# Editing a nanobody against an AlpA family phage regulatory protein

The target is a bacterial AlpA family phage regulatory protein, possibly a single domain of it. Its site is a mostly helical surface where aromatic and aliphatic side chains lie among charged ones.

Target sequence: MQKQGQTILTGKKMITAYMGRSWRVIQKWIDERHFPARKIDGVWESDMELIIDWRKKEIQRQLKKTWN

Starting nanobody (VHH): QVQLVESGGGMVQPGGSLRLSCAASGFTFSNFFMHWVRRAPGKGPEWVSTINIRGGVTSYADSVEGRFTISRDNAKNTLYLQMNSLKPEDTALYYCAKLVPDPNGNFELYWGQGTQVTVSS

Predicted complex (target, then binder):
Amino acid sequence: MQKQGQTILTGKKMITAYMGRSWRVIQKWIDERHFPARKIDGVWESDMELIIDWRKKEIQRQLKKTWN
Amino acid sequence: QVQLVESGGGMVQPGGSLRLSCAASGFTFSNFFMHWVRRAPGKGPEWVSTINIRGGVTSYADSVEGRFTISRDNAKNTLYLQMNSLKPEDTALYYCAKLVPDPNGNFELYWGQGTQVTVSS
Repeated sequence: MQKQGQTILTGKKMITAYMGRSWRVIQKWIDERHFPARKIDGVWESDMELIIDWRKKEIQRQLKKTWN
Repeated sequence: QVQLVESGGGMVQPGGSLRLSCAASGFTFSNFFMHWVRRAPGKGPEWVSTINIRGGVTSYADSVEGRFTISRDNAKNTLYLQMNSLKPEDTALYYCAKLVPDPNGNFELYWGQGTQVTVSS
């Protein structure tokens, strides 16, 4: 289990560093792929646990497509 | 170019353990979430586990949680799956996999050749 309160990613810099992707790509995922991020009081925020669930769902989607 | 090479599979009795490895090359391993997936005989593919880029956040399918542990060593470009308390239903071809965004932001799945795990008395 992950420790509570240590999973929050605050700001574009933390999110991009965590994902290893540019903000342009992350923004496109927010707009088109339900990437779990919200802008709160001018600052983007995400969550490591939500991101790993989102990644799991993307893997599952691709597995259906590849083996179909 | 991109290569993922799984190893460490084999035949074990129920209750046994195996450690799978995946050697990665041709990409910056430390920038990618990594995944284990498996395909049992006559079944579709099943997601097993996911690990984030630094290894601090992991997730597991319900069927393996508590028995399997995903880990990574970014200095060695290697992904691992420690499998304990193995059951016959874990018999499958195990693949390590990564998701790569294309220029349009869609995903493409890359996986290796797989390593066979057979759990049988």

Numbering runs sequentially along each chain, without an antibody scheme. Every structure here is predicted, and every verdict on binding is computed from those structures rather than measured. Each variant is compared with the working design, the best so far, and its edits are kept only where stated.

## 1. F33S and L99H

Evaluate F33S with L99H: better binder, worse binder, or equivalent?

Prediction: Worse binder. In the starting design, CDR1's F33 rests against target Y18, M19, I51 and R55, while CDR3's L99 meets target E58 and I59. The variant cannot be placed reliably on the target. Lost hydrophobic packing is a plausible cause, though neither edit can be singled out.

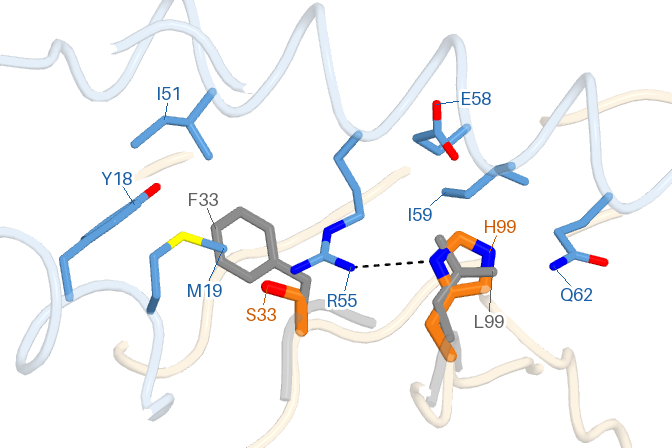
F33S and L99H near target Y18, M19, R55 and I59, with old side chains gray, new ones orange and target residues blue. Throughout, dashed lines are the polar contacts of just the one model drawn; the discussion ignores those that don't recur across predictions.

## 2. H35Y

If you tried H35Y, what outcome for binding would you anticipate?

Prediction: Essentially no change. Histidine at this CDR1 position touches target I59. The longer tyrosine also reaches target R55, and binder L109 picks up target I59, but these additions bring no clear benefit here.

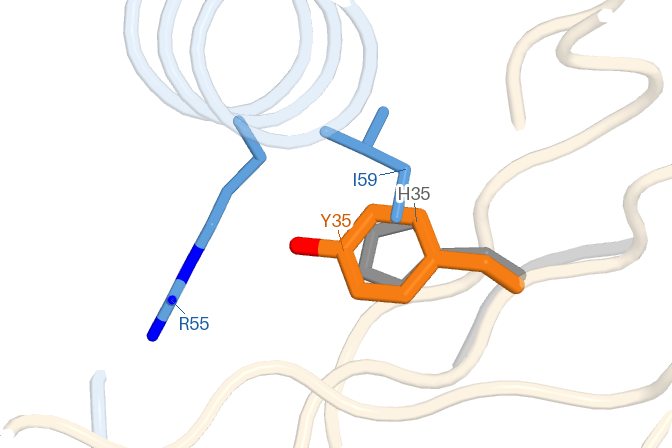
H35Y beside target R55 and I59.

## 3. I53V and V57F

Do I53V and V57F reduce the binder's affinity?

Prediction: No, affinity seems steady. In CDR2, either side chain at 53 only grazes the target around A17 and Y18. Phenylalanine at 57 keeps target M48 and I52 and exchanges Q2 for T7 and E49, covering more residues to no evident advantage.

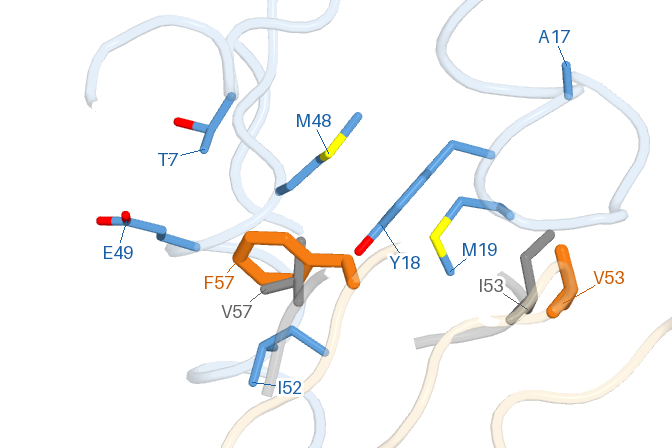
I53V and V57F near target Y18, M48, E49 and I52.

## 4. N52D and V57Q

Would N52D with V57Q strengthen the binder's grip?

Prediction: Yes, it strengthens binding greatly, and both CDR2 edits enter the working design. Binder D52 hydrogen-bonds to target Y18 and lies against it, as asparagine does. Binder Q57 retains target M48 and I52 but leaves Q2. Elsewhere, binder W47 gains target Q60 and binder L109 gains target I59.

These modest shifts do not explain so large a gain. A charged aspartate may accept a stronger hydrogen bond, and glutamine may suit a partly exposed spot, but the two effects cannot be separated.

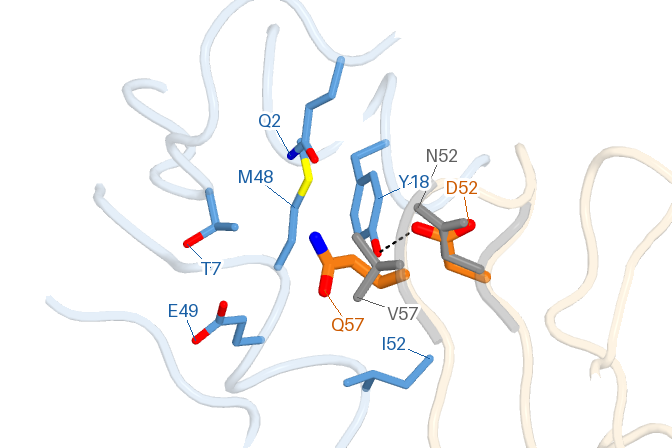
N52D and V57Q near target Y18, M48 and I52.

## 5. D52M and F107Y

True or false: D52M with F107Y changes binding very little.

Prediction: False; binding deteriorates sharply, and no dependable complex emerges. Methionine cannot reproduce aspartate's hydrogen bond to target Y18. Tyrosine adds a hydroxyl to the CDR3 ring that sits among target W29, W54, E58 and Q62, possibly crowding it. Either edit could be responsible.

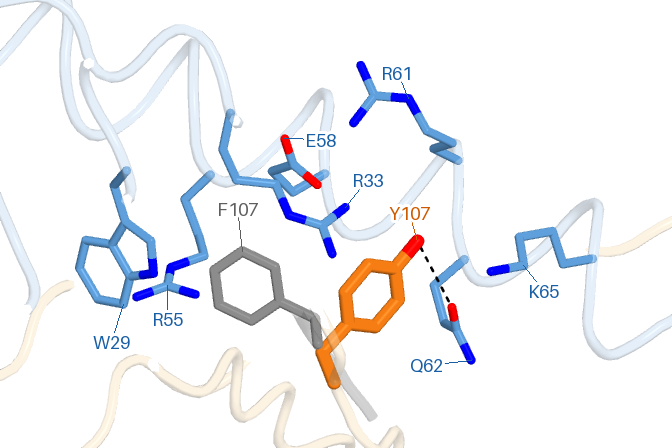
F107Y near target W29, E58 and Q62.

## 6. N31G

Evaluate N31G: better binder, worse binder, or equivalent?

Prediction: Equivalent. This CDR1 residue loses its contact with target G20 but keeps a hydrogen bond to target R21. That bond comes from the binder's backbone, which probably explains why the side chain is dispensable.

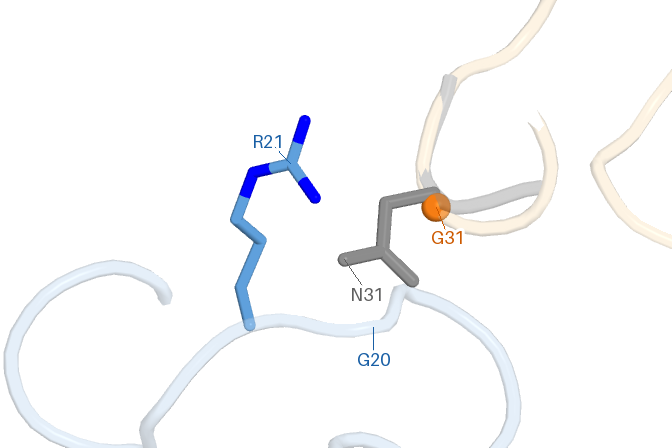
N31G beside target G20 and R21.

## 7. F33V and L99M

What would you anticipate from F33V with L99M?

Prediction: A steep decline. Binder F33 spans target Y18, M19, I51, I52 and R55, whereas valine reaches only R55. Methionine at 99 keeps most of leucine's partners, losing target R55. Binder N31 and F32 also lose interactions with target R21, and new framework contacts with target W67 do not compensate. The missing ring is the likelier cause, though it is not tested alone here.

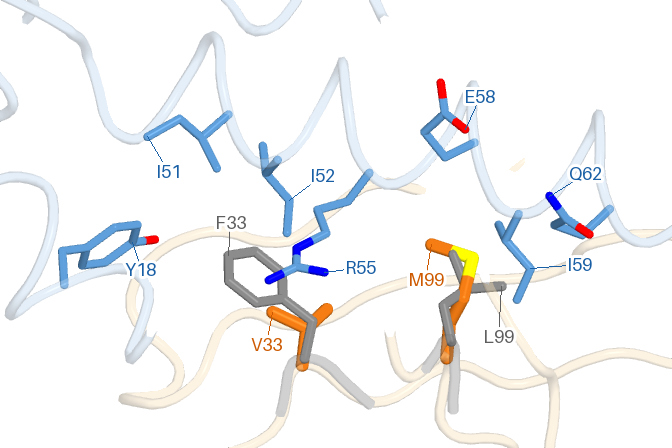
F33V and L99M near target Y18, I51, R55 and E58.

## 8. I53L and F107L

Do I53L and F107L reduce affinity for the target?

Prediction: No, affinity seems to increase, and both edits are kept. Binder residue 53 shifts from target Y18 to M19. Leucine at 107 retains target W29, W54 and E58, adds R33, and makes a backbone hydrogen bond to Q62. Binder N104 gains a backbone bond to target K28, although a few contacts elsewhere disappear. The smaller leucine may let CDR3 settle differently, but the credit belongs to the pair.

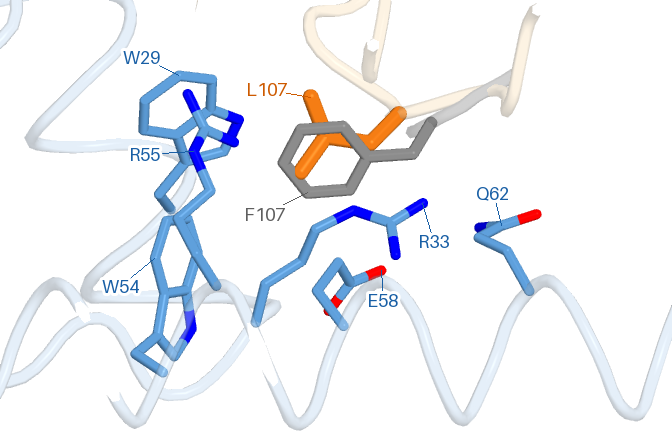
F107L among target W29, R33, W54, E58 and Q62.

## 9. L53V and Q57F

Would L53V with Q57F tighten the binder's hold?

Prediction: No, it weakens the grip severely. Valine at 53 meets target Y18 instead of M19. Phenylalanine at 57 extends beyond target M48 to Q2, T7 and E49, while binder L109 loses target Q62. The same two residues are neutral in variant 3, so the drop may reflect giving up leucine and glutamine.

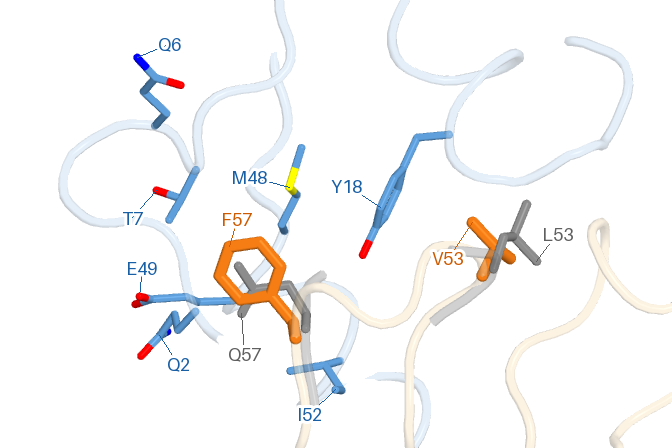
L53V and Q57F near target T7, Y18, M48 and E49.

## 10. H35V

True or false: H35V leaves binding close to that of the working design.

Prediction: False; binding deteriorates greatly. Histidine now touches both target R55 and I59, and valine keeps only I59. Binder P101 gains target R21 and W29 without making up the difference. A short, branched side chain probably fills this space less well than a ring.

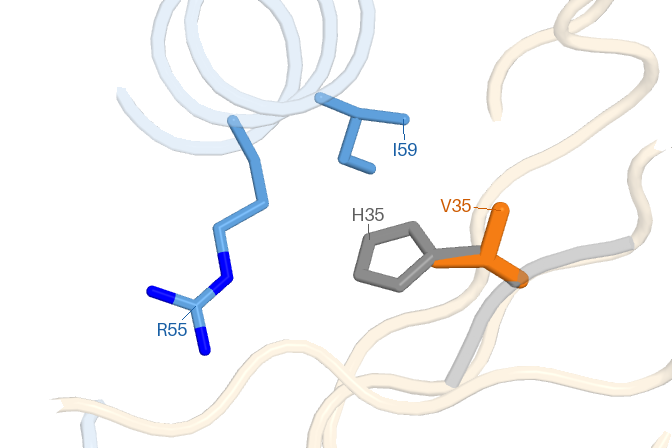
H35V beside target R55 and I59.

## 11. F33D

Evaluate F33D: better binder, worse binder, or equivalent?

Prediction: A much worse binder, with no convincing bound arrangement. A small, charged group replaces the ring covering target Y18, M19, I51, I52 and R55. Despite the nearby arginine, burying a carboxylate in this largely nonpolar patch is probably costly. This single edit shows that position 33 matters in its own right.

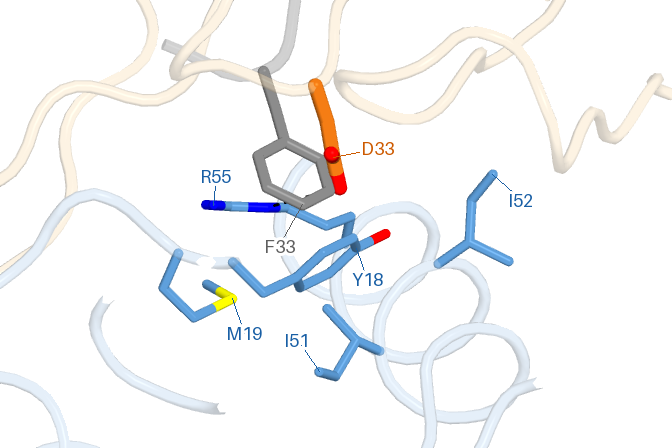
F33D near target Y18, M19, I51, I52 and R55.

## 12. H35Y

If you tried H35Y in the present working design, what would you anticipate?

Prediction: An improvement, and Y35 is carried forward. Both rings contact target R55 and I59. Meanwhile, binder P101 gains target W29 and binder L99 loses target R55. The same edit is neutral in variant 2, so its value appears to depend on the edits adopted since. The contacts do not clearly show why.

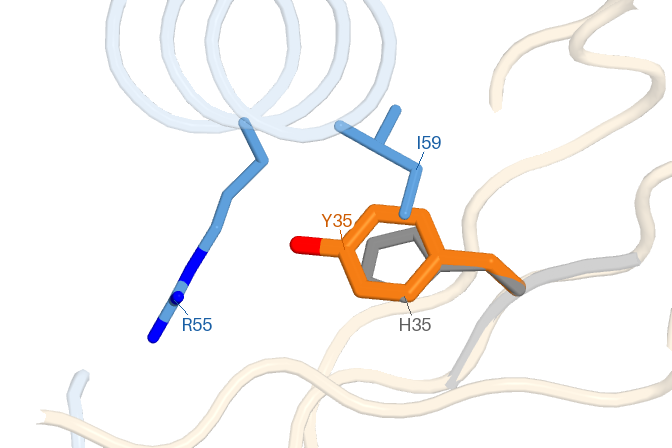
H35Y with target R55 and I59.

## 13. Y35H and Q57V

Do Y35H and Q57V reduce the binder's affinity?

Prediction: Yes, affinity seems to decrease. Both edits restore starting residues. Histidine still meets target R55 and I59, and valine adds target I52 to M48, so lost contacts do not account for the decline. Undoing the preceding tyrosine gain could be enough, which leaves the role of position 57 uncertain.

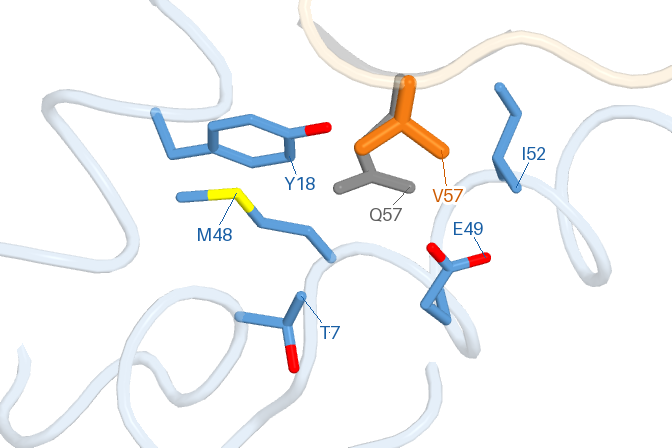
Q57V near target M48, E49 and I52.

## 14. V100S

Would V100S strengthen how the binder grips the target?

Prediction: No, binding stays roughly where it was. Neither valine nor serine at this CDR3 position makes lasting contact with the target, which is probably why the change in polarity matters little.

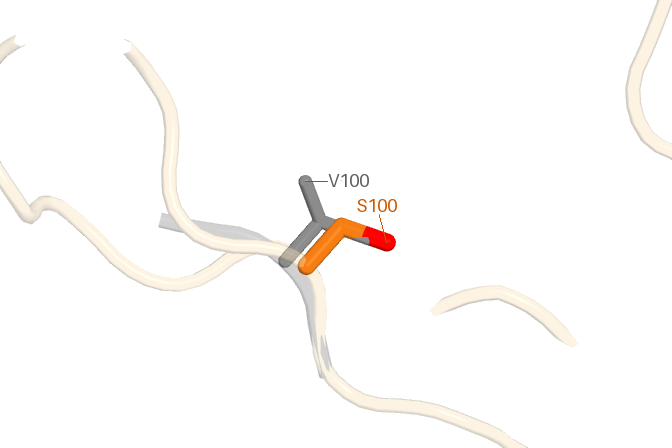
V100S, with no target residue close enough to be drawn.

## 15. L53R and N106D

True or false: L53R with N106D changes binding very little.

Prediction: True. Arginine at 53 hydrogen-bonds to the backbone of target A17 and Y18 and lies along M19 and G20. In CDR3, asparagine's hydrogen bond to target R33 gives way to aspartate's salt bridges with target R33 and K65 and a hydrogen bond to Q62. The cost of stripping water from the new charges may cancel what these bonds offer.

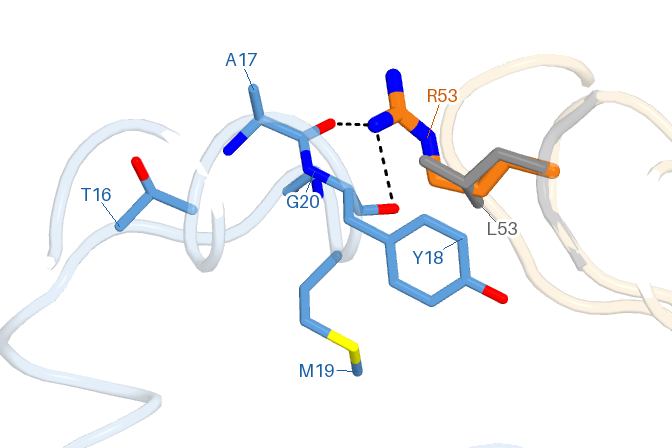
L53R beside target A17, Y18, M19 and G20.

## 16. F33Y and I51L

Evaluate binder edits F33Y and I51L: better, worse, or equivalent?

Prediction: A far worse binder, whose position on the target is uncertain. The binder's I51, in CDR2, only brushes target I52, whereas its F33 covers the patch around target Y18 and M19. An added hydroxyl may fit poorly there, though leucine could also disturb CDR2.

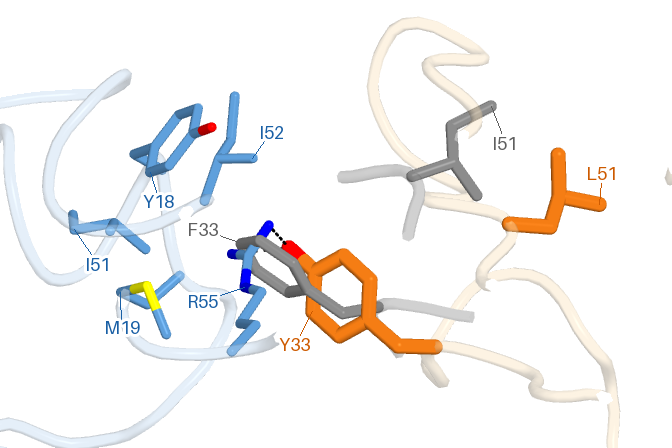
Binder edits F33Y and I51L near target Y18, M19, I52 and R55.

## 17. F32N

What outcome for binding would you anticipate from F32N?

Prediction: Essentially no change. The CDR1 phenylalanine leans on target R21, and asparagine hydrogen-bonds to it instead, while binder P101 gains target V25. Arginine can partner both rings and polar groups, so the exchange may be about even.

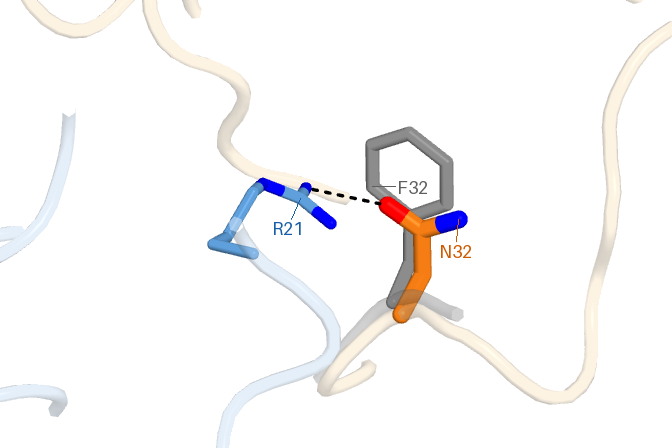
F32N beside target R21.

## Which design comes out best?

Variant 12 is the best overall, carrying H35Y, N52D, I53L, V57Q and F107L. It is predicted to bind far better than the start, with a confidently modelled interface.

Final sequence: QVQLVESGGGMVQPGGSLRLSCAASGFTFSNFFMYWVRRAPGKGPEWVSTIDLRGGQTSYADSVEGRFTISRDNAKNTLYLQMNSLKPEDTALYYCAKLVPDPNGNLELYWGQGTQVTVSS

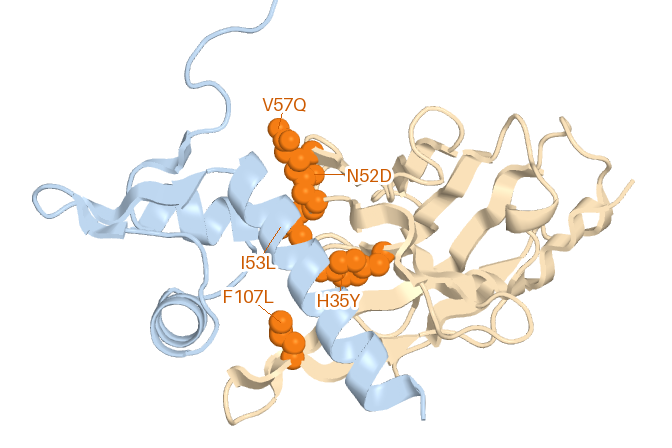
The whole final complex, with the target pale blue, the binder pale orange and side chains that differ from the start as orange spheres.

## What does this target want from a binder?

The predictions favor phenylalanine at binder position 33, against target Y18, M19, I51, I52 and R55. They also favor a ring at 35 over target R55 and I59, preferably tyrosine once the other edits are present.

Two pairs are favored, neither resolved into individual effects. Binder D52 and Q57 place polar groups by target Y18 and M48, while leucines at 53 and 107 meet target M19 and W29 respectively. Binder L99 and CDR3 hydrogen bonds extend the interface, as do unedited framework residues against target I59, L63 and W67.

The predictions argue against aspartate at 33 and valine at 35. Less directly, from paired edits, they discourage other replacements of F33, methionine at 52 with tyrosine at 107, and giving up L53 and Q57 together. Binder positions 31, 32 and 100 tolerate the edits tried, and extra contacts or salt bridges do not by themselves ensure better predicted binding.